Substitutions in a nanobody designed against a SusE domain protein

The target is a SusE outer membrane protein domain-containing protein from Flavobacteriia, possibly a single domain of it: MSKYNYTLFLLLFLIISCQEIINEENISNDTIQLLAPTNDAILATKQKISFNWEFLSGATNYQLQIATPNFAAANQIVLDTLIGGNDFAVDSLAAKSYEWRVKGFNSAFETAYTSNAFSVE

The starting binder is a nanobody (VHH), numbered sequentially rather than by an antibody scheme: QVQLQESGGGLVQAGGSLRLSCAASGSIVRFTTMGWYRQAPGKEREFVAGITRDGFTGYADSVKGRFTISRDNAKNTVYLQMNSLKPEDTAVYYCAVGPSVLILGNLDPYEGYNYWGQGTQVTVSS

Predicted complex (target, then binder):
């Protein structure tokens, strides 16, 4: 192979490799659809609480957070975790006001958070 | 998959300051909690400080008011500003990254940290 053919072949490999790295679906304008707890839900103490949202095509993981009383006023995050599925459960929460939120993400893109408020009484 | 590199350790007199840095690589890192742990000779590794992607922080009681954790999400880098250093702060400091379950602001390696750096030595002389 001539020197120029070898150089062109190496450059072609680099171009192909870069394109393969960026093959994730752009979900940045998509919205997570929260299912439960619904906004302003009132839940009982001492019961299991399930957090559910709709699967988003193109998301490989989700970030779930819970704050008390809400994220704007929170001094404290109750839960912050990365999840591969579209649900998560906690055994119980103390009687307080809460906000929970989810974003979806993949290796390149992420959604905004979508939030619901709830209380435990 | 995730690589961590600590820097900024060294020898300092009591009352002095050091700033530790930890650069992380990997696409998942920008969503994870980052933290610092330390291990003094003959002791177990202990939590120092942690910071979520969204900037919520937690500190061990022994360092509150003296140490400040911060992060630069664009660079996937976490910092530990250590002021008013004491000889008791002498240890190897380890950077950690992983999905973390925060309950009431405390971070625990068995609850979330999956990746650890090689460590950087901090020595505080009296």
């Amino acid at each position: 192979m001539s020197k120029y053919n070898y150089t062109l072949f190496l450059l072609l490999f680099l171009i192909i490799s870069c394109q393969e790295i960026i093959n994730e679906e752009n979900i940045s304008n998509d919205t997570i659809q929260l299912l439960a707890p619904t906004n302003d839900a009132i839940l009982a103490t001492k019961q299991k609480i399930s957090f559910n949202w709709e699967f988003l095509s193109g998301a490989t993981n989700y970030q779930l957070q819970i704050a008390t009383p809400n994220f704007a006023a929170a001094n404290q995050i109750v839960l912050d975790t990365l999840i591969g599925g579209n649900d998560f459960a906690v055994d119980s929460l103390a009687a307080k006001s809460y906000e929970w939120r989810v974003k979806g993400f993949n290796s390149a893109f992420e959604t905004a958070y979508t939030s619901n408020a709830f209380s435990v009484e | 998959q995730v690589q961590l590199q600590e820097s900024g350790g060294g020898l300092v007199q009591a009352g002095g300051s050091l700033r530790l840095s930890c650069a992380a690589s990997g696409s998942i890192v920008r969503f994870t909690t980052m933290g610092w742990y330390r291990q003094a000779p003959g002791k177990e590794r202990e939590f120092v400080a942690g910071i979520t992607r969204d900037g919520f922080t937690g500190y061990a009681d022994s360092v509150k008011g003296r140490f400040t954790i911060s992060r630069d999400n664009a660079k996937n880098t976490v910092y530990l500003q250590m002021n008013s250093l004491k000889p008791e702060d002498t240890a190897v400091y380890y950077c950690a990254v992983g999905p973390s379950v925060l309950i009431l602001g405390n971070l625990d390696p068995y609850e979330g940290y999956n990746y650890w750096g090689q460590g950087t030595q901090v020595t505080v002389s009296s």

The site spans several target strands and nearby loops. In the binder's CDR1, Ile28 and Phe31 rest on target Leu82. In CDR2, Arg53 and Asp54 pair with target Glu110 and Arg101, and Phe56 lies against target Phe71, Ala74 and Ile77. In CDR3, Pro99 and Val101 meet target Leu82 and Leu79. All structures and outcomes here come from computation, and none has been measured.

1. Changing binder Arg53 to Asn, Ser100 to Tyr and Leu102 to Glu is predicted to weaken binding, so the starting design remains the template, the best design so far. Arg53 originally pairs with target Glu110, while the other two only graze the strand around target Asp80. The variant has no reliable pose, and the cause cannot be assigned.

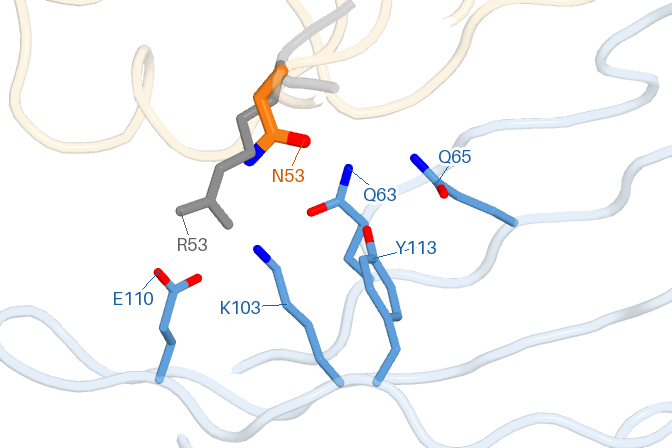
Arg53 to Asn, with the old side chain gray, the new one orange, and target residues including Gln63, Lys103 and Glu110 blue. Dashes in these pictures mark polar contacts in a single prediction; the description keeps to bonds found in a majority of the models.

2. Ile28 to Phe scores level with the template and is not kept. The side chain leaves target Leu82 for target Phe105, apparently trading one hydrophobic contact for another of similar worth.

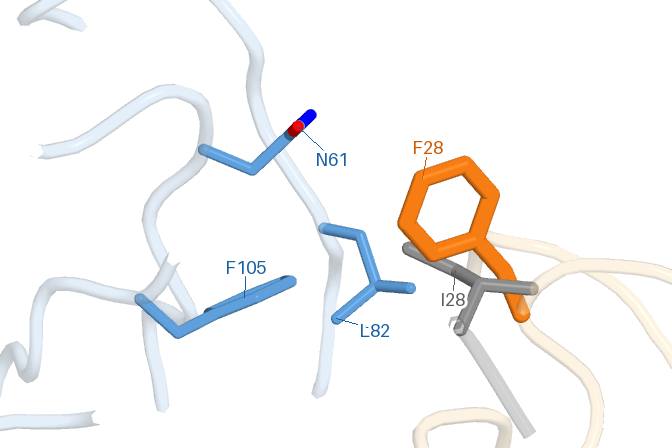
Ile28 to Phe, with target Asn61, Leu82 and Phe105.

3. Ile103 to Asn is predicted to strengthen binding, and this variant becomes the template. Where isoleucine only skims target Ile77 and Val78, asparagine forms a backbone-to-backbone hydrogen bond with Val78, and binder Leu104 gains another with Ile77. Since these bonds join main chains, the benefit probably comes from letting CDR3 settle along the target strand.

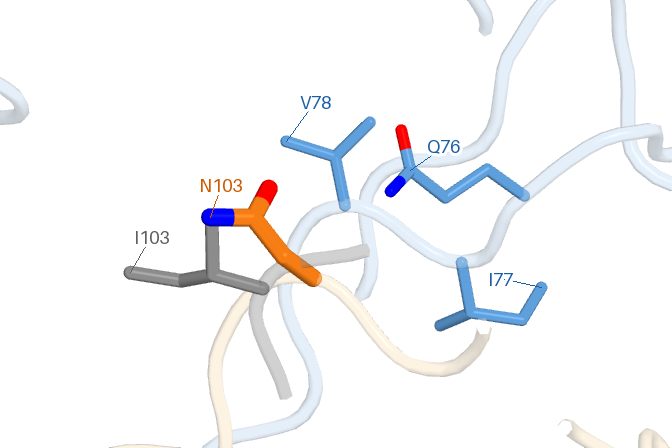
Ile103 to Asn, with target Gln76, Ile77 and Val78.

4. The variant combining Ile28 to Phe, Thr52 to Ser and Gly58 to Asp scores below the template. Phe28 reaches target Phe105 and Asn106, but Ser52 gives up a light contact with target Ile77, and Asp58 finds no lasting partner. Binder Thr33 and Leu104 lose hydrogen bonds to target Asp80 and Ile77, and binder Phe56 leaves target Ala74. Because Phe28 alone is neutral in variant 2, the CDR2 substitutions are the likelier cause.

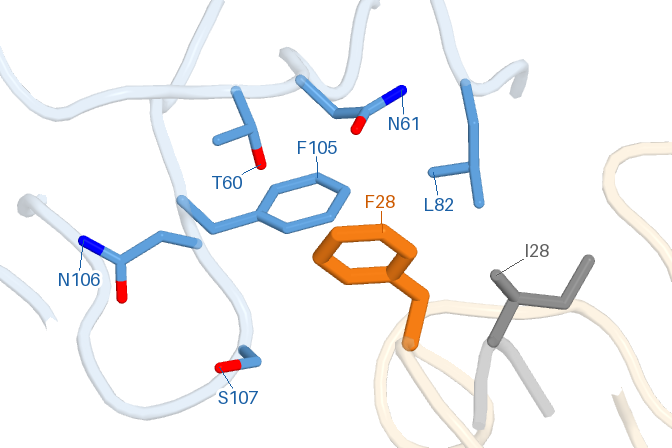
Ile28 to Phe, with target Leu82, Phe105 and Asn106.

5. Asp54 to Ala is predicted to weaken binding sharply. The carboxylate forms a salt bridge with target Arg101 and hydrogen bonds with target Gln65 and Tyr113. A methyl group can supply none of these, and no dependable pose emerges, suggesting that this polar network anchors the binder.

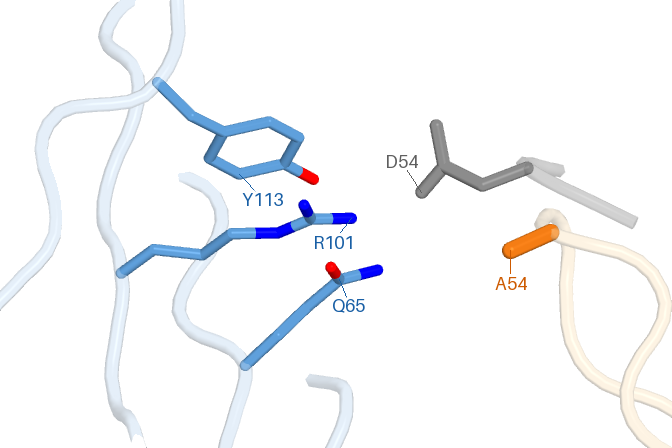
Asp54 to Ala, with target Gln65, Arg101 and Tyr113.

6. Changing binder Gly105 to Gln leaves predicted binding essentially unchanged, and the template stays. Glutamine lies against target Gln76, which glycine hardly reaches, but the added contact brings no evident benefit.

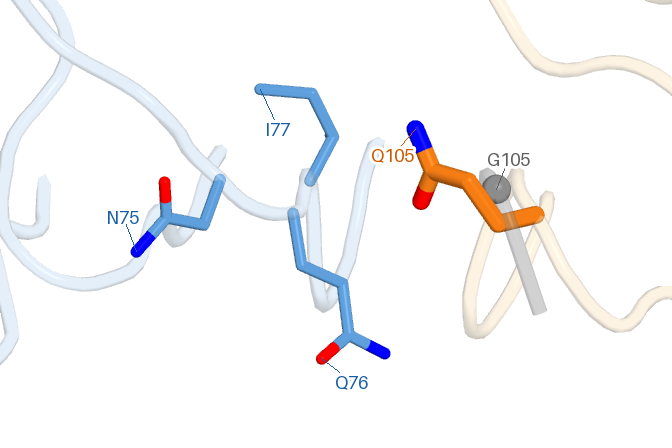
Gly105 to Gln, with target Asn75, Gln76 and Ile77.

7. Together, Ser100 to Ala, Asn103 to Leu and Pro109 to Lys score below the template. Ala100 lacks the serine's hydrogen bond to target Thr81, and binder residues 103 and 104 lose their backbone bonds to target Val78 and Ile77. Lys109 gains a salt bridge with target Asp91, and binder Arg53 meets target Gln63, but these gains seem too small to offset the loosened strand pairing.

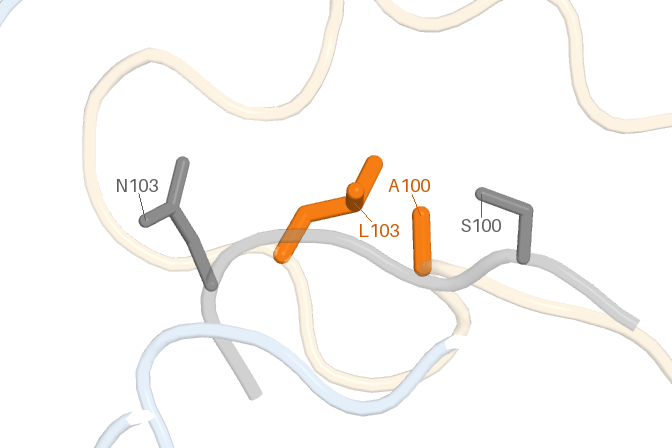
Ser100 to Ala and Asn103 to Leu, with the old binder superimposed on the new pose and no target residue near enough to draw.

8. With Arg53 to His alone, the variant scores far below the template. Arginine pairs with target Glu110 while sitting near the like charge of target Lys103. The histidine variant cannot be placed with confidence, so it is unclear whether the lost salt bridge or a poorly fitting ring is responsible.

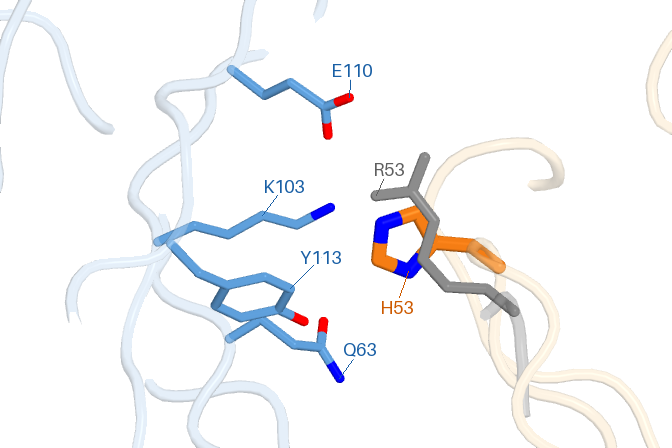
Arg53 to His, with target Gln63, Lys103, Glu110 and Tyr113.

9. Asp54 to Leu, Ser100 to Ile and Asn103 to Gly are jointly predicted to weaken binding greatly. No trustworthy pose results. All three original residues make hydrogen bonds to the target, although variant 5 suggests that removing Asp54 could be enough to explain the drop.

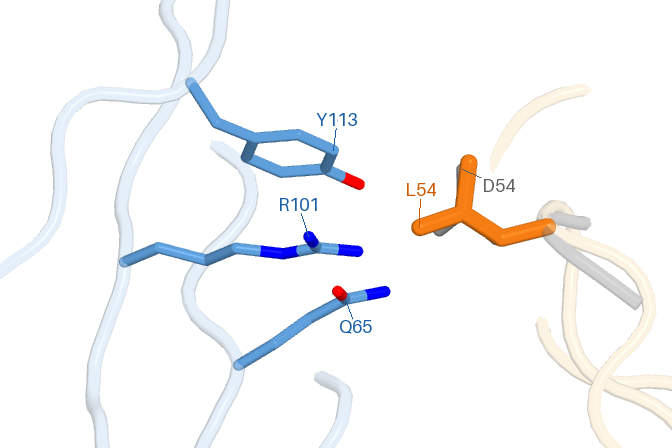
Asp54 to Leu, with the variant superimposed on the earlier design's pose beside target Gln65, Arg101 and Tyr113.

10. A variant carrying Ile28 to Phe, Arg53 to Ser and Leu102 to Arg scores above the template and replaces it. Phe28 moves onto target Phe105, Arg102 preserves the contact with target Leu79, and binder Asn103 adds a backbone bond to target Ile77. Ser53 exchanges the salt bridge with target Glu110 for a hydrogen bond to target Gln63, so that bridge is dispensable here. Serine may fit where histidine does not while easing repulsion from target Lys103, but no single substitution can be credited.

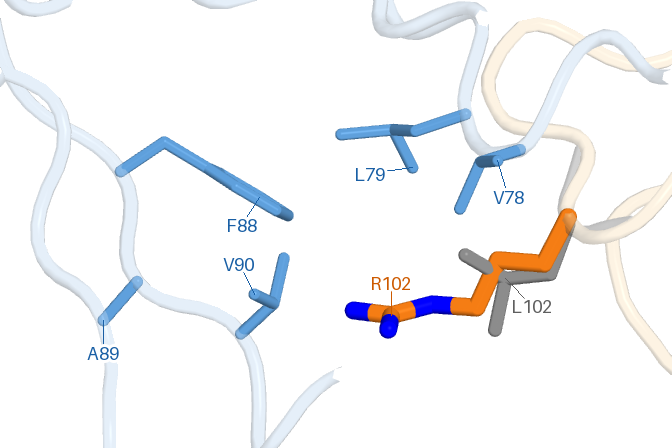
Leu102 to Arg, with target Val78, Leu79, Phe88 and Val90.

11. Introducing Arg30 to Glu, Thr33 to Val and Glu111 to Leu is predicted to weaken binding severely. Position 30 loses its salt bridge with target Glu110, and position 33 its hydrogen bond to target Asp80. The binder shifts: Leu111 reaches target Val78 and Val90, while Phe28 and Phe31 leave target Phe105 and Phe31 loses its bond to target Gln63. Repulsion between Glu30 and target Glu110 may help displace CDR1.

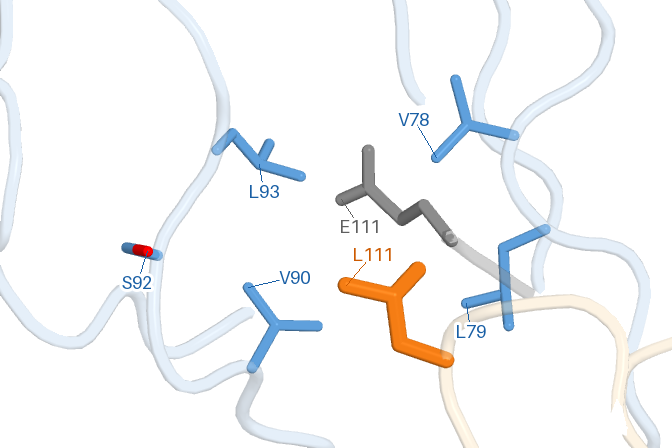
Glu111 to Leu, with the old binder superimposed on the new pose near target Val78, Leu79 and Val90.

12. The combination of Phe28 to Asn, Arg102 to Phe and Asn103 to Tyr scores below the template. Asn28 only brushes target Phe105, whereas Phe102 retains the contact with target Leu79. Tyr103 leans on target Ile77 but lacks the backbone bonds to Ile77 and Val78. Reduced aromatic packing and strand pairing are both plausible causes.

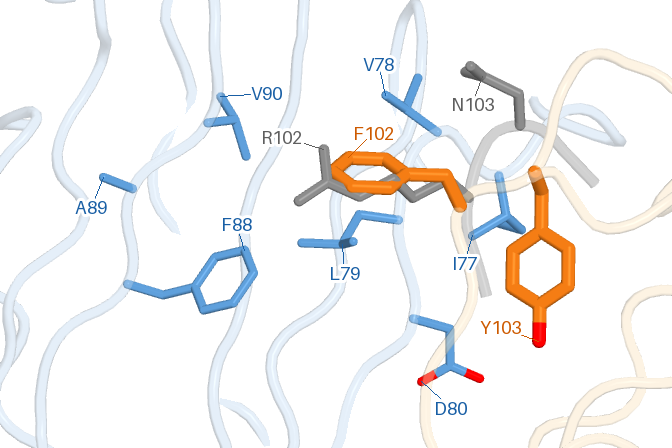
Asn103 to Tyr and Arg102 to Phe, with target Ile77, Val78, Leu79 and Phe88.

13. Thr32 to Phe, Thr33 to Val and Gly112 to Glu are predicted to strengthen binding, and all three enter the template. Phe32 packs against target Leu82, which threonine scarcely reaches. Val33 forfeits the hydrogen bond to target Asp80, and Glu112 has no stable contact. Binder Arg30 switches from target Glu110 to the backbone of target Asn106, and binder Asp54 now lies near the like charge of target Asp80. The new hydrophobic packing may outweigh the polar costs, although Phe32 is not tested alone.

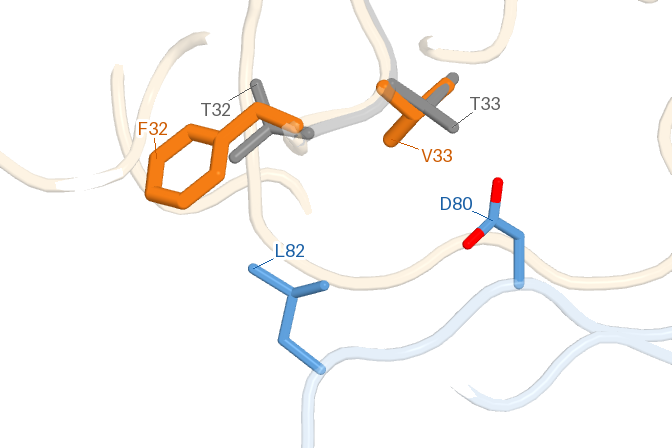
Thr32 to Phe and Thr33 to Val, with target Asp80 and Leu82.

14. With Phe28 to Leu, Asp54 to Asn and Ser100 to Ile, the variant scores far below the template. Leu28 keeps target Phe105 but loses Asn106 and Ser107, Ile100 touches target Thr81 without a hydrogen bond, and binder Val33 gains contact with target Asp80. Asn54 still bonds to target Gln65 but loses Arg101 and Tyr113. As asparagine is close to aspartate in size, the missing charge is a likely contributor.

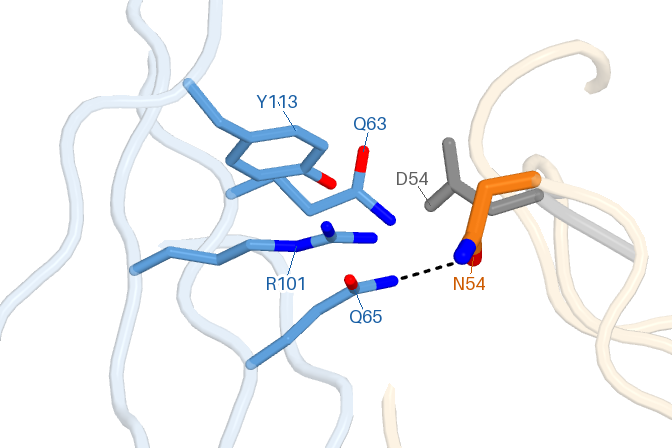
Asp54 to Asn, with target Gln63, Gln65, Arg101 and Tyr113.

15. Changing Phe28 to His, Arg30 to Phe and Asp54 to Met is predicted to weaken binding by a wide margin. In the template, the first two residues hold the target around Asn106, and Asp54 engages target Gln65, Arg101 and Tyr113. The variant's pose is uncertain, but the result matches every other replacement of Asp54.

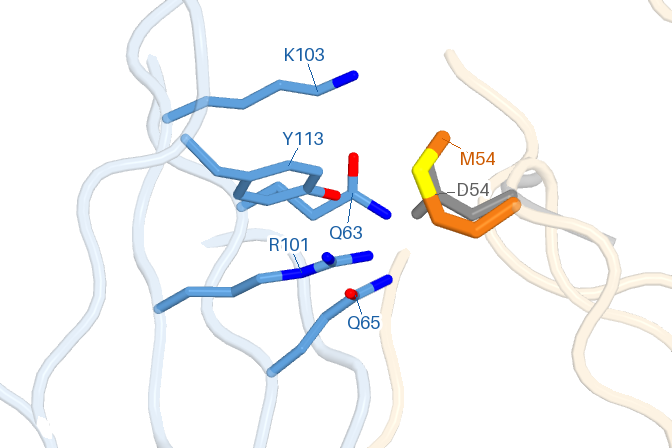
Asp54 to Met, with the variant superimposed on the earlier design's pose beside target Gln65, Arg101 and Tyr113.

The best design is variant 13, which scores far above the start and has a confidently predicted interface. It carries Ile28 to Phe, Thr32 to Phe, Thr33 to Val, Arg53 to Ser, Leu102 to Arg, Ile103 to Asn and Gly112 to Glu.

Its sequence is: QVQLQESGGGLVQAGGSLRLSCAASGSFVRFFVMGWYRQAPGKEREFVAGITSDGFTGYADSVKGRFTISRDNAKNTVYLQMNSLKPEDTAVYYCAVGPSVRNLGNLDPYEEYNYWGQGTQVTVSS

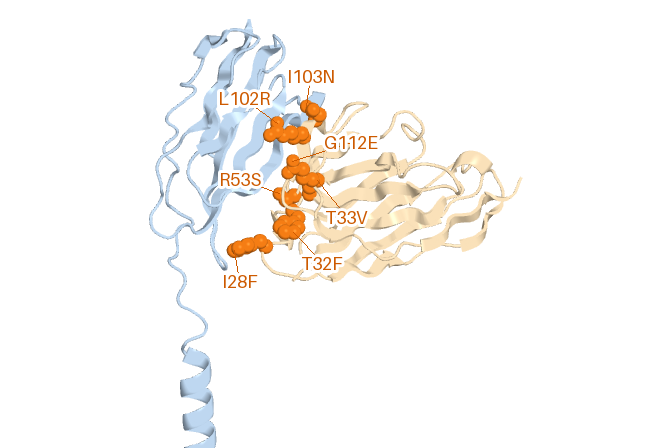
The final complex, with the target pale blue, the binder pale orange and side chains that differ from the start as orange spheres.

Against this target, the predictions most clearly favor aspartate at binder position 54, facing target Gln65, Arg101 and Tyr113. They also favor a CDR3 whose backbone pairs with the target strand from Ile77 to Leu82, supported by asparagine at 103 and probably by serine at 100, which bonds to target Thr81. Leucine, arginine and phenylalanine at 102 all reach target Leu79.

Aromatic side chains at binder positions 28, 31 and 32 cover target Phe105 and Leu82, and binder Phe56 covers the patch around target Phe71, although Phe28 alone is neutral and positions 31 and 56 are never varied. Position 53 accommodates serine or arginine. The predictions argue against histidine at 53, any of the uncharged replacements tried at 54 and, less certainly, an acidic residue at 30. They also disfavor peripheral contacts gained at the expense of CDR1 packing or CDR3 strand pairing.